Mutating a minibinder against BetI

Target, the HTH-type transcriptional regulator BetI from Nocardiaceae: MTTMPAASTPKWNRLEPDERRTQILAAAVRLFGDKPYAEVSMADVAAAAGVARGLIHHYIGSKRDLYLECVRFLVTVPPIEDVHLPTGSVEERARGSVHWLVGVIEAHGTAWVSVASGSGVDQQVAQILDEADDLAAERVLDATAFETHRGDRRIARSAVRAFGGMVKAAGREWLVRGTLTRDQVETLLTDVLVTVLSTARSLDNAPER

Starting binder, 78 residues: MRRFTRRERFFLFLLTMYLYRRYKKRNGGKPIDESSEERLLKALRKLVKQYFKDNDDEEERERFVQELADFLLRRARR

Structure prediction before any mutation:
């Protein structure tokens, strides 16, 4: 009786696993955005996704695993190679990068702000945020065609990560406090990013002590 | 004719990118093939319908699905 589970499971699930996972993710992002973690059940997710309760664990694992995947989806900017960004001057590339980022934030709304501004109490969430911030900084440097004389972008990455802190604060002013409009946030962040990149280049070229 | 909001469109775009990246990962990083294209369209129709379950404009939903698919296919040919 050992042959039946192996023969029936891999083939059928291989045809649909990514689609099912994406269905479940879309439903879960909404539920975790509307309710505290403890109040969301896997039965709620299954009902919202339109999938059988017993299948969720097959595609996702635990409620915790699903939550962490939602966090990752919310805070991870898609790679530049998947999106055609503007070319041109540093200013034009910075504007395109900020426009893309603000669009991603808008799509997620206050759910993004909640996760992005999260405390360090949850170590797994903190690690996901840290990795997402590194990736976002690298994507910005790529999109703006940042060049270092030394071939090492660590200073620039750290400077753009610091800019990322401003992005999170500006998102709160826009989506939570309502003190800035989307257009004001785009202008503010674009102008600051241009300055951050210029300063990062100066820091990279600075003599050693 | 009913339109999806900008926020709704971009969220669905982000979900589409998520699904596409998973297909691409399964295909060793290469562009998706024709059979995966049909699966992508089927999945997009389900996602759009699930996300807009209180929207009864089937023509708008299908038009948007085609926009998403055309975007991904144009990118894949490059």
């Amino acid at each position: 009786m050992t042959t039946m589970p192996a023969a029936s499971t891999p083939k059928w699930n291989r045809l649909e696993p990514d689609e099912r996972r994406t269905q479940i993710l879309a439903a879960a992002v909404r539920l975790f955005g509307d309710k505290p973690y403890a109040e969301v059940s896997m039965a709620d997710v299954a009902a919202a996704a339109g999938v059988a309760r017993g299948l969720i664990h097959h595609y996702i694992g635990s409620k915790r695993d699903l939550y962490l995947e939602c966090v990752r989806f919310l805070v991870t900017v898609p790679p530049i190679e998947d999106v055609h960004l503007p070319t041109g001057s540093v200013e034009e590339r910075a504007r395109g990068s900020v426009h893309w980022l603000v669009g991603v934030i808008e799509a997620h709304g206050t759910a993004w702000v909640s996760v992005a501004s999260g405390s360090g109490v949850d170590q797994q969430v903190a690690q996901i945020l840290d990795e997402a911030d590194d990736l976002a900084a690298e994507r910005v440097l790529d999109a703006t065609a940042f060049e270092t004389h030394r071939g090492d972008r660590r200073i620039a990455r750290s400077a753009v990560r610091a800019f990322g802190g401003m992005v999170k604060a500006a998102g709160r002013e826009w989506l939570v406090r309502g003190t800035l409009t989307r257009d004001q946030v785009e202008t503010l962040l674009t102008d600051v990013l241009v300055t951050v990149l210029s300063t990062a280049r100066s820091l990279d070229n600075a003599p050693e002590r | 004719m009913r339109r999806f909001t900008r926020r709704e469109r971009f969220f669905l775009f982000l979900l589409t990118m998520y699904l596409y990246r998973r297909y691409k990962k399964r295909n060793g990083g290469k562009p998706i093939d024709e059979s995966s294209e049909e699966r992508l369209l089927k999945a997009l129709r389900k996602l759009v319908k699930q996300y807009f379950k209180d929207n009864d404009d089937e023509e708008e939903r299908e038009r948007f699905v085609q926009e998403l698919a055309d975007f991904l296919l144009r990118r894949a040919r490059r």

The site joins a largely hydrophobic patch, around target F73, W100, V104 and H108, to a charged stretch around target D18 and E19. Binder helix 1 spans both, and helix 2 lies beside the charged end. All structures and binding effects here are computed from a model of the interface, and none is measured. Each variant is made from the incumbent, the best design so far, and its mutations carry forward only if the prediction improves.

1. K46R changes a helix 2 lysine that sits near the like-charged target R20. With K46R in place, predicted binding rises, and this variant becomes the incumbent. The arginine forms a salt bridge with target E19, so a likely repulsion gives way to an attraction.

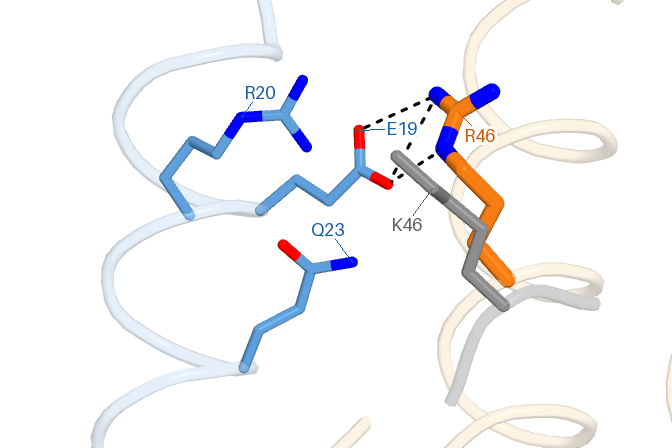
K46R, with the old side chain gray, the new one orange, and target E19, R20 and Q23 blue. Throughout, dashed lines are the polar contacts of just the one model drawn; the text counts only contacts that most of the models share.

2. L14K and R26Q alter helix 1. The leucine lies against target F73, P78, V104 and H108, while the arginine engages target R14, P17 and D18. Modelled recognition is poorer than the incumbent's. Both new residues find hydrogen bonds, but K14 leaves target P78 and V104, and Q26 cannot keep the salt bridge to target D18. Burying a charge, losing that bridge, or both could be responsible.

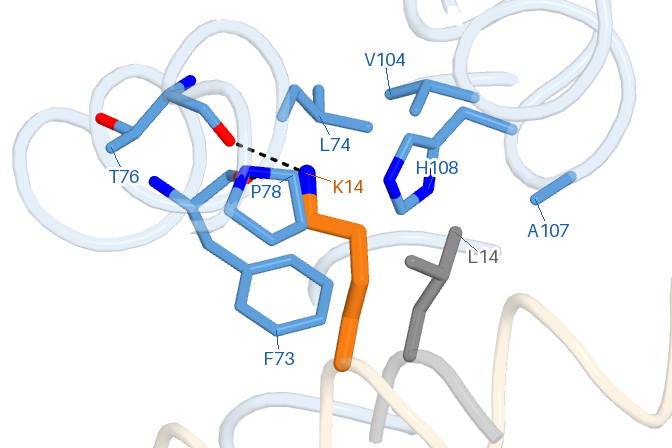
L14K among target F73, T76, P78, V104 and H108.

3. F10M replaces a ring resting on target W100, G103, V104 and A107, and R22N replaces an arginine beside target D18 and R21. Predicted affinity is higher, and both mutations are kept. M10 retains the same partners, while N22 only grazes its neighbours. A more adaptable fit or relief of repulsion from target R21 may help, but the two effects are not separated.

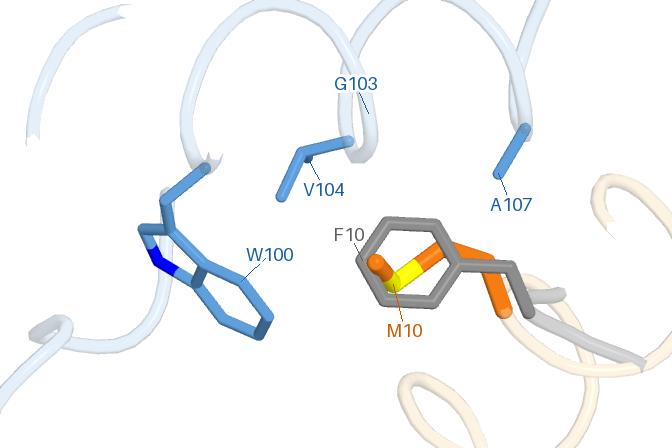
F10M against target W100, G103, V104 and A107.

4. Y23W enlarges a helix 1 residue that contacts target W12 through L15, and D18. Computed binding stays about level. The tryptophan keeps target L15 and D18 and hydrogen-bonds to the backbone of target N13, so another large, polar aromatic appears to serve.

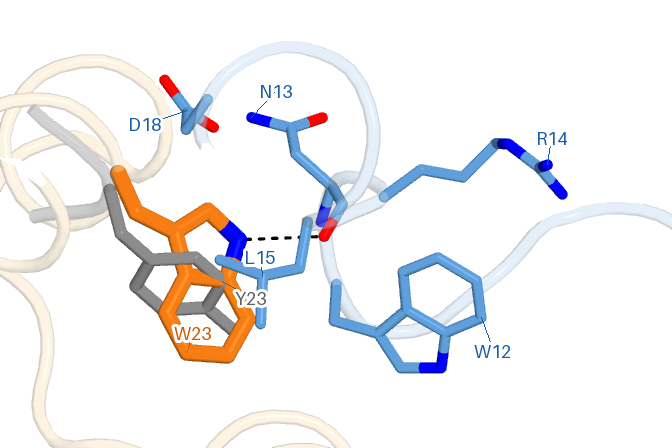
Y23W beside target W12, N13, R14, L15 and D18.

5. F11Y adds a hydroxyl to a helix 1 ring touching target F73 and H108. Expected recognition roughly equals the incumbent's. The tyrosine holds both contacts and reaches target A107, suggesting that the shared ring does most of the work.

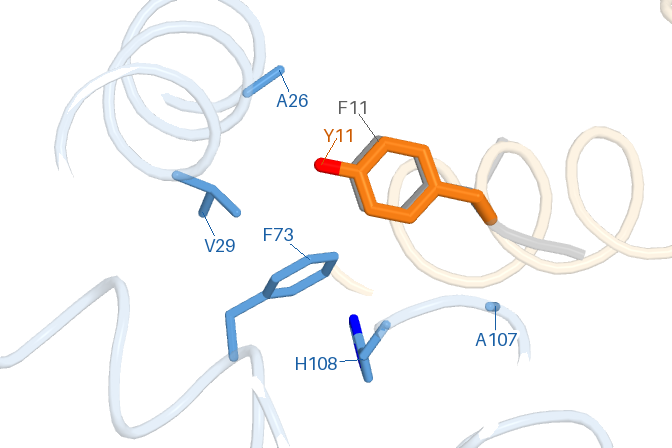
F11Y near target F73, A107 and H108.

6. F4P changes a loop residue with no lasting target contact, and L14F changes the leucine seated in the hydrophobic patch. Affinity is predicted to be lower. F14 keeps the leucine's partners and adds target A107, so its contacts do not explain the drop. The ring may crowd the patch, or proline may disturb the approach to helix 1.

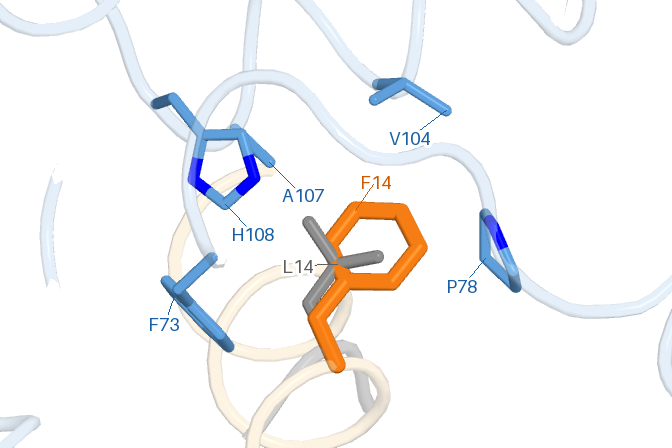
L14F among target F73, P78, V104, A107 and H108.

7. Y51K removes a helix 2 ring lying on target R30, and F71P removes a helix 3 ring lying on target D82. With the pair in place, modelled binding falls. Neither replacement holds a steady contact. Proline probably disrupts helix 3, and lysine may be unwelcome near the target arginine.

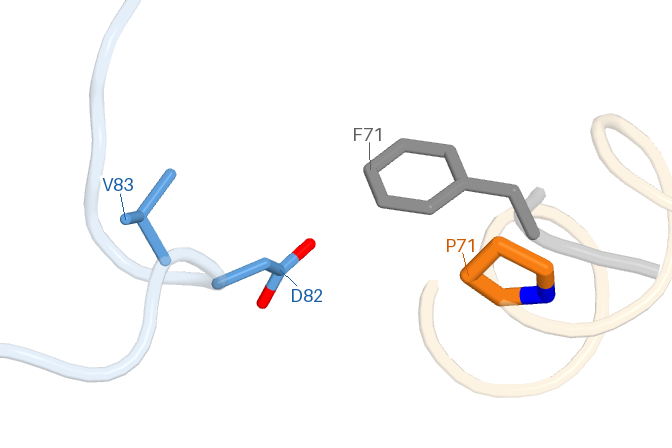
F71P beside target D82 and V83.

8. F11V replaces the ring against target F73 and H108. R26W replaces the arginine that touches target P17, bonds to the target R14 backbone and pairs with target D18. Predicted recognition is far poorer. V11 reaches only target A107, and W26 merely leans on target R14. Weakening both ends of helix 1 together may account for the large loss.

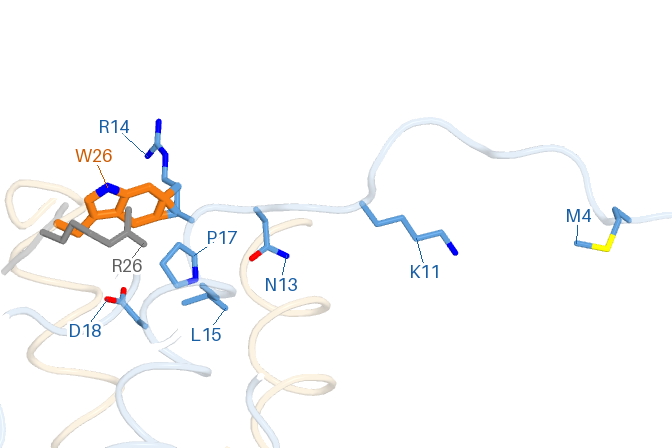
R26W near target R14, P17 and D18.

9. F11Y returns with F13M, which replaces a helix 1 ring touching target V83 and W100. Computed affinity is similar to the incumbent's. Y11 behaves as before, while M13 makes no stable contact. The ring at position 13 seems dispensable, although a new salt bridge from binder R74 to target D82 could be compensating.

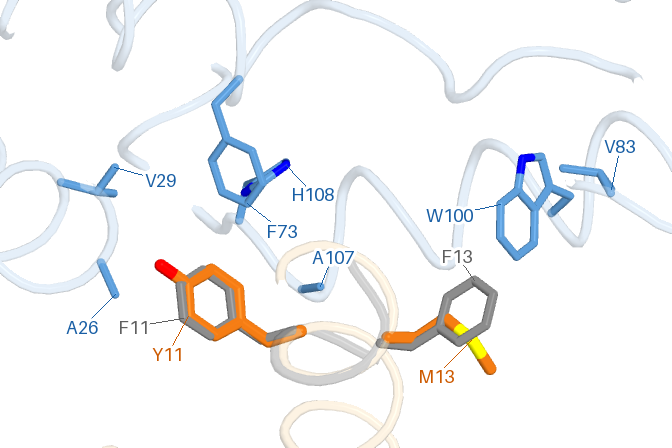
F11Y and F13M with target F73, V83, W100, A107 and H108.

10. R7K shortens a helix 1 residue that rests on target E106 and A107 and hydrogen-bonds to their backbones. Predicted binding holds about steady. The lysine keeps only its packing with target E106, which implies that those hydrogen bonds add little.

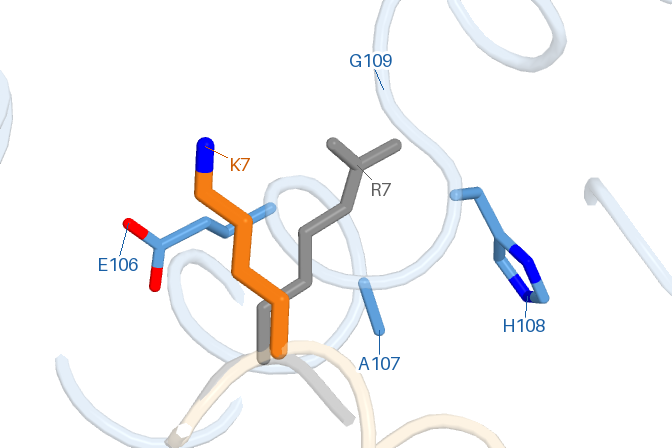
R7K beside target E106 and A107.

11. Y18F and Y23L replace two helix 1 tyrosines. The first nestles among target R21, T22, L25 and F73 and hydrogen-bonds to target E69, and the second contacts target W12 through L15, and D18. Modelled recognition is poorer. F18 keeps most of the packing without the hydrogen bond, and L23 retains just target L15 and D18. Lost polar contacts at either position could be the cause.

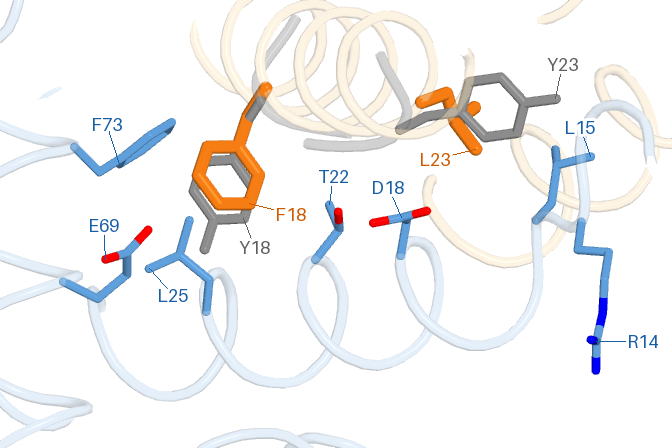
Y18F and Y23L with target L15, D18, T22, L25, E69 and F73.

12. K30Q removes the charge from a loop residue that has no regular target partner. Expected affinity is about the same. The glutamine finds no partner either, consistent with a position outside the interface.

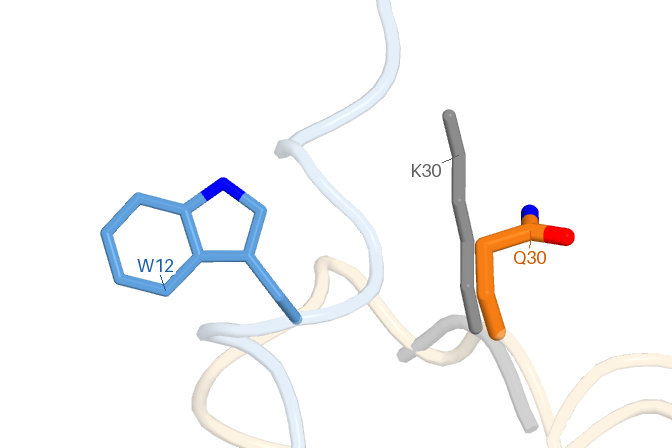
K30Q with target W12.

13. R6E reverses a helix 1 charge that pairs with target E106 but lies near target R182. R7A trims the arginine bonded to the backbone of target E106 and A107. Computed binding stays roughly level. E6 now pairs with target R182, and A7 still touches target E106. One salt bridge plausibly substitutes for the other.

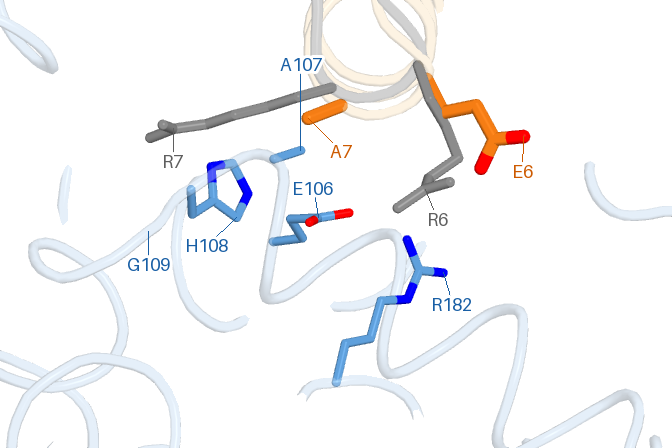
R6E and R7A near target E106, A107 and R182.

14. Y18W enlarges the tyrosine bonded to target E69, and F71L shrinks the residue on target D82. Recognition is predicted to be poorer. W18 keeps the hydrogen bond but trades target R21 and T22 for R72, while L71 scarcely reaches target D82. Binder Y23 also loses packing, so the bulkier ring may be unsettling helix 1, though F71L could share the blame.

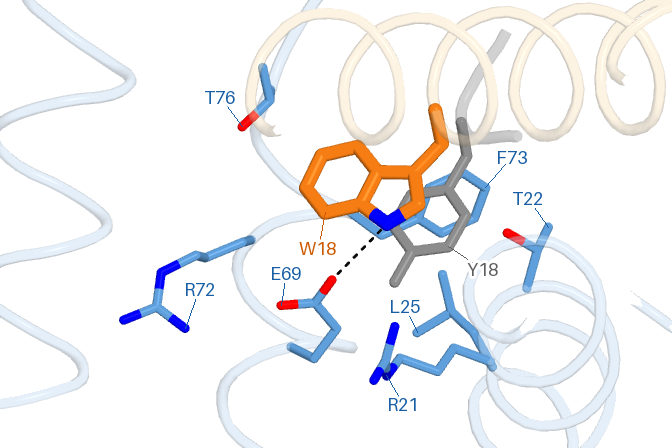
Y18W among target R21, T22, L25, E69, R72 and F73.

15. R46Y replaces the arginine paired with target E19. Modelled affinity is lower than the incumbent's. The tyrosine settles on target L15, and the salt bridge is gone. Since lysine also lacks that bridge and fares worse than arginine, actually reaching target E19 seems to matter more than charge alone.

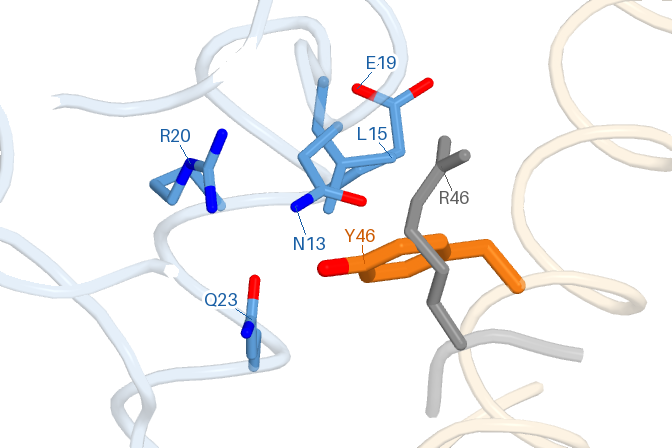
R46Y near target L15, E19 and R20.

16. Y23K replaces the ring lying along target W12 through L15, and D18, while S35V changes a loop residue with no persistent contact. Predicted binding falls sharply. K23 touches only target L15, V35 stays unengaged, and the binder shifts, costing its Y18 and R26 some contacts. Loss of the ring is the likelier cause, though it is not isolated.

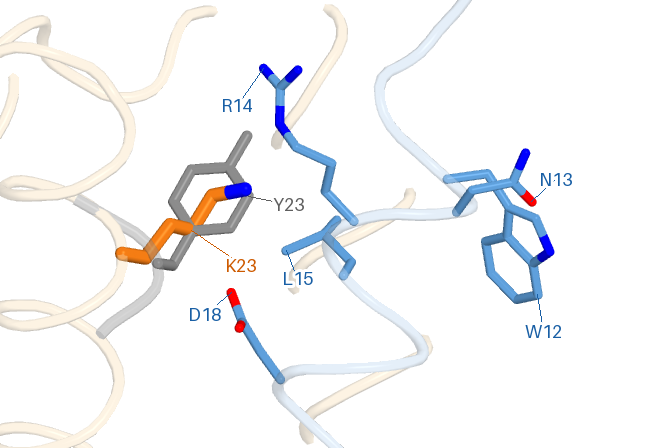
Y23K beside target W12, N13, R14, L15 and D18.

17. D33H changes a loop residue that brushes target N13, and Y51V replaces the ring on target R30. Computed recognition improves, and both mutations enter the incumbent. H33 has no steady partner, while V51 makes a backbone hydrogen bond with target R30. A smaller side chain may let helix 2 sit better, but the contacts do not clearly explain the gain or assign it to either mutation.

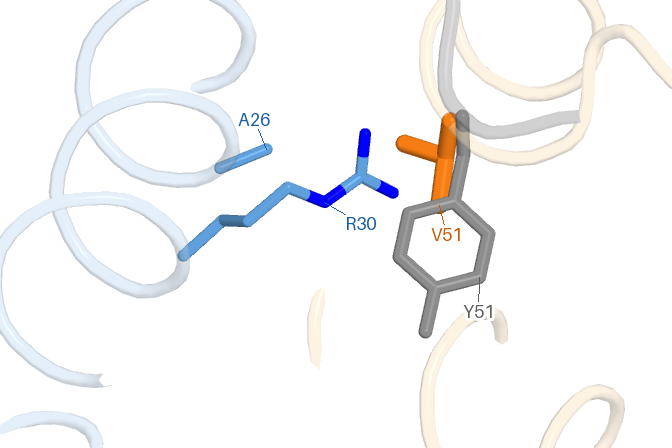
Y51V near target A26 and R30.

18. N22D puts a negative charge on a residue lightly touching target D18 and R21, and F71Y adds a hydroxyl to the ring on target D82. Expected affinity is far lower. Y71 gains a bond to the target D82 backbone, but D22 only skims target R21, and binder Y23 loses hold of target D18. Repulsion between the new aspartate and target D18 is plausible, although F71Y may contribute.

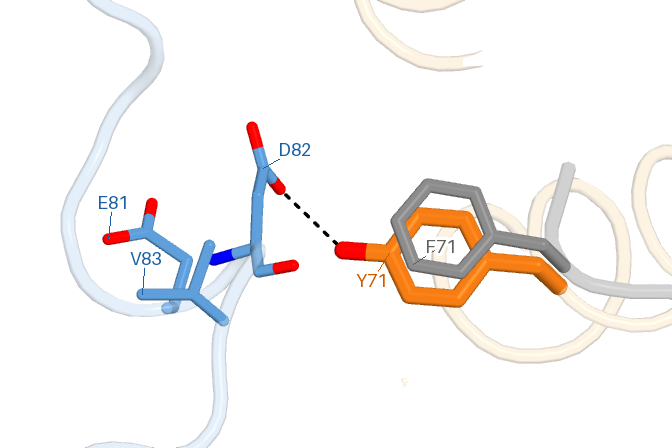
F71Y beside target E81, D82 and V83.

The best design is variant 17, carrying F10M, R22N, D33H, K46R and Y51V. It is predicted to bind far better than the starting binder, and its interface is modelled with confidence.

Final binder: MRRFTRRERMFLFLLTMYLYRNYKKRNGGKPIHESSEERLLKALRRLVKQVFKDNDDEEERERFVQELADFLLRRARR

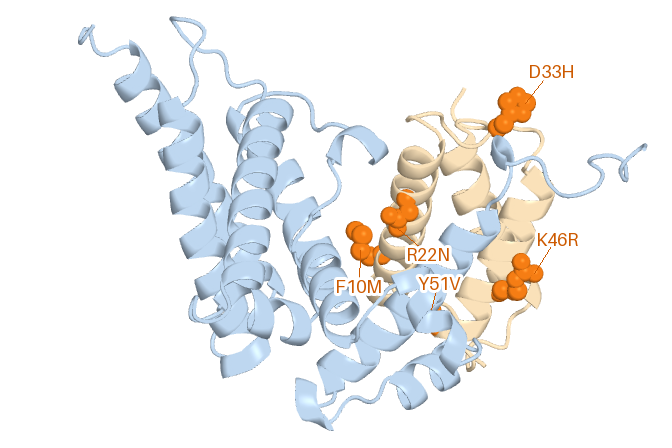
The final complex, with the target pale blue, the binder pale orange, and side chains that differ from the start as orange spheres.

The predictions favor a helix 1 that covers the target's hydrophobic patch with binder M10, an aromatic ring at 11 and leucine at 14. Further along, they favor tyrosine at 18 bonded to target E69, tyrosine or tryptophan at 23 against target L15, and arginines at 26 and 46 paired with target D18 and E19. Neutral asparagine appears to suit binder position 22, between opposite target charges. Valine at 51 and phenylalanine at 71 complete the preferred interface, while binder positions 6, 7, 13 and 30 tolerate the changes tried.

The predictions argue most directly against giving up the salt bridge at binder position 46. On evidence from paired mutations only, they also disfavor charge or extra bulk at 14, other rings at 18, an acid at 22, losing the ring at 11 or 23, and replacing binder R26 or F71.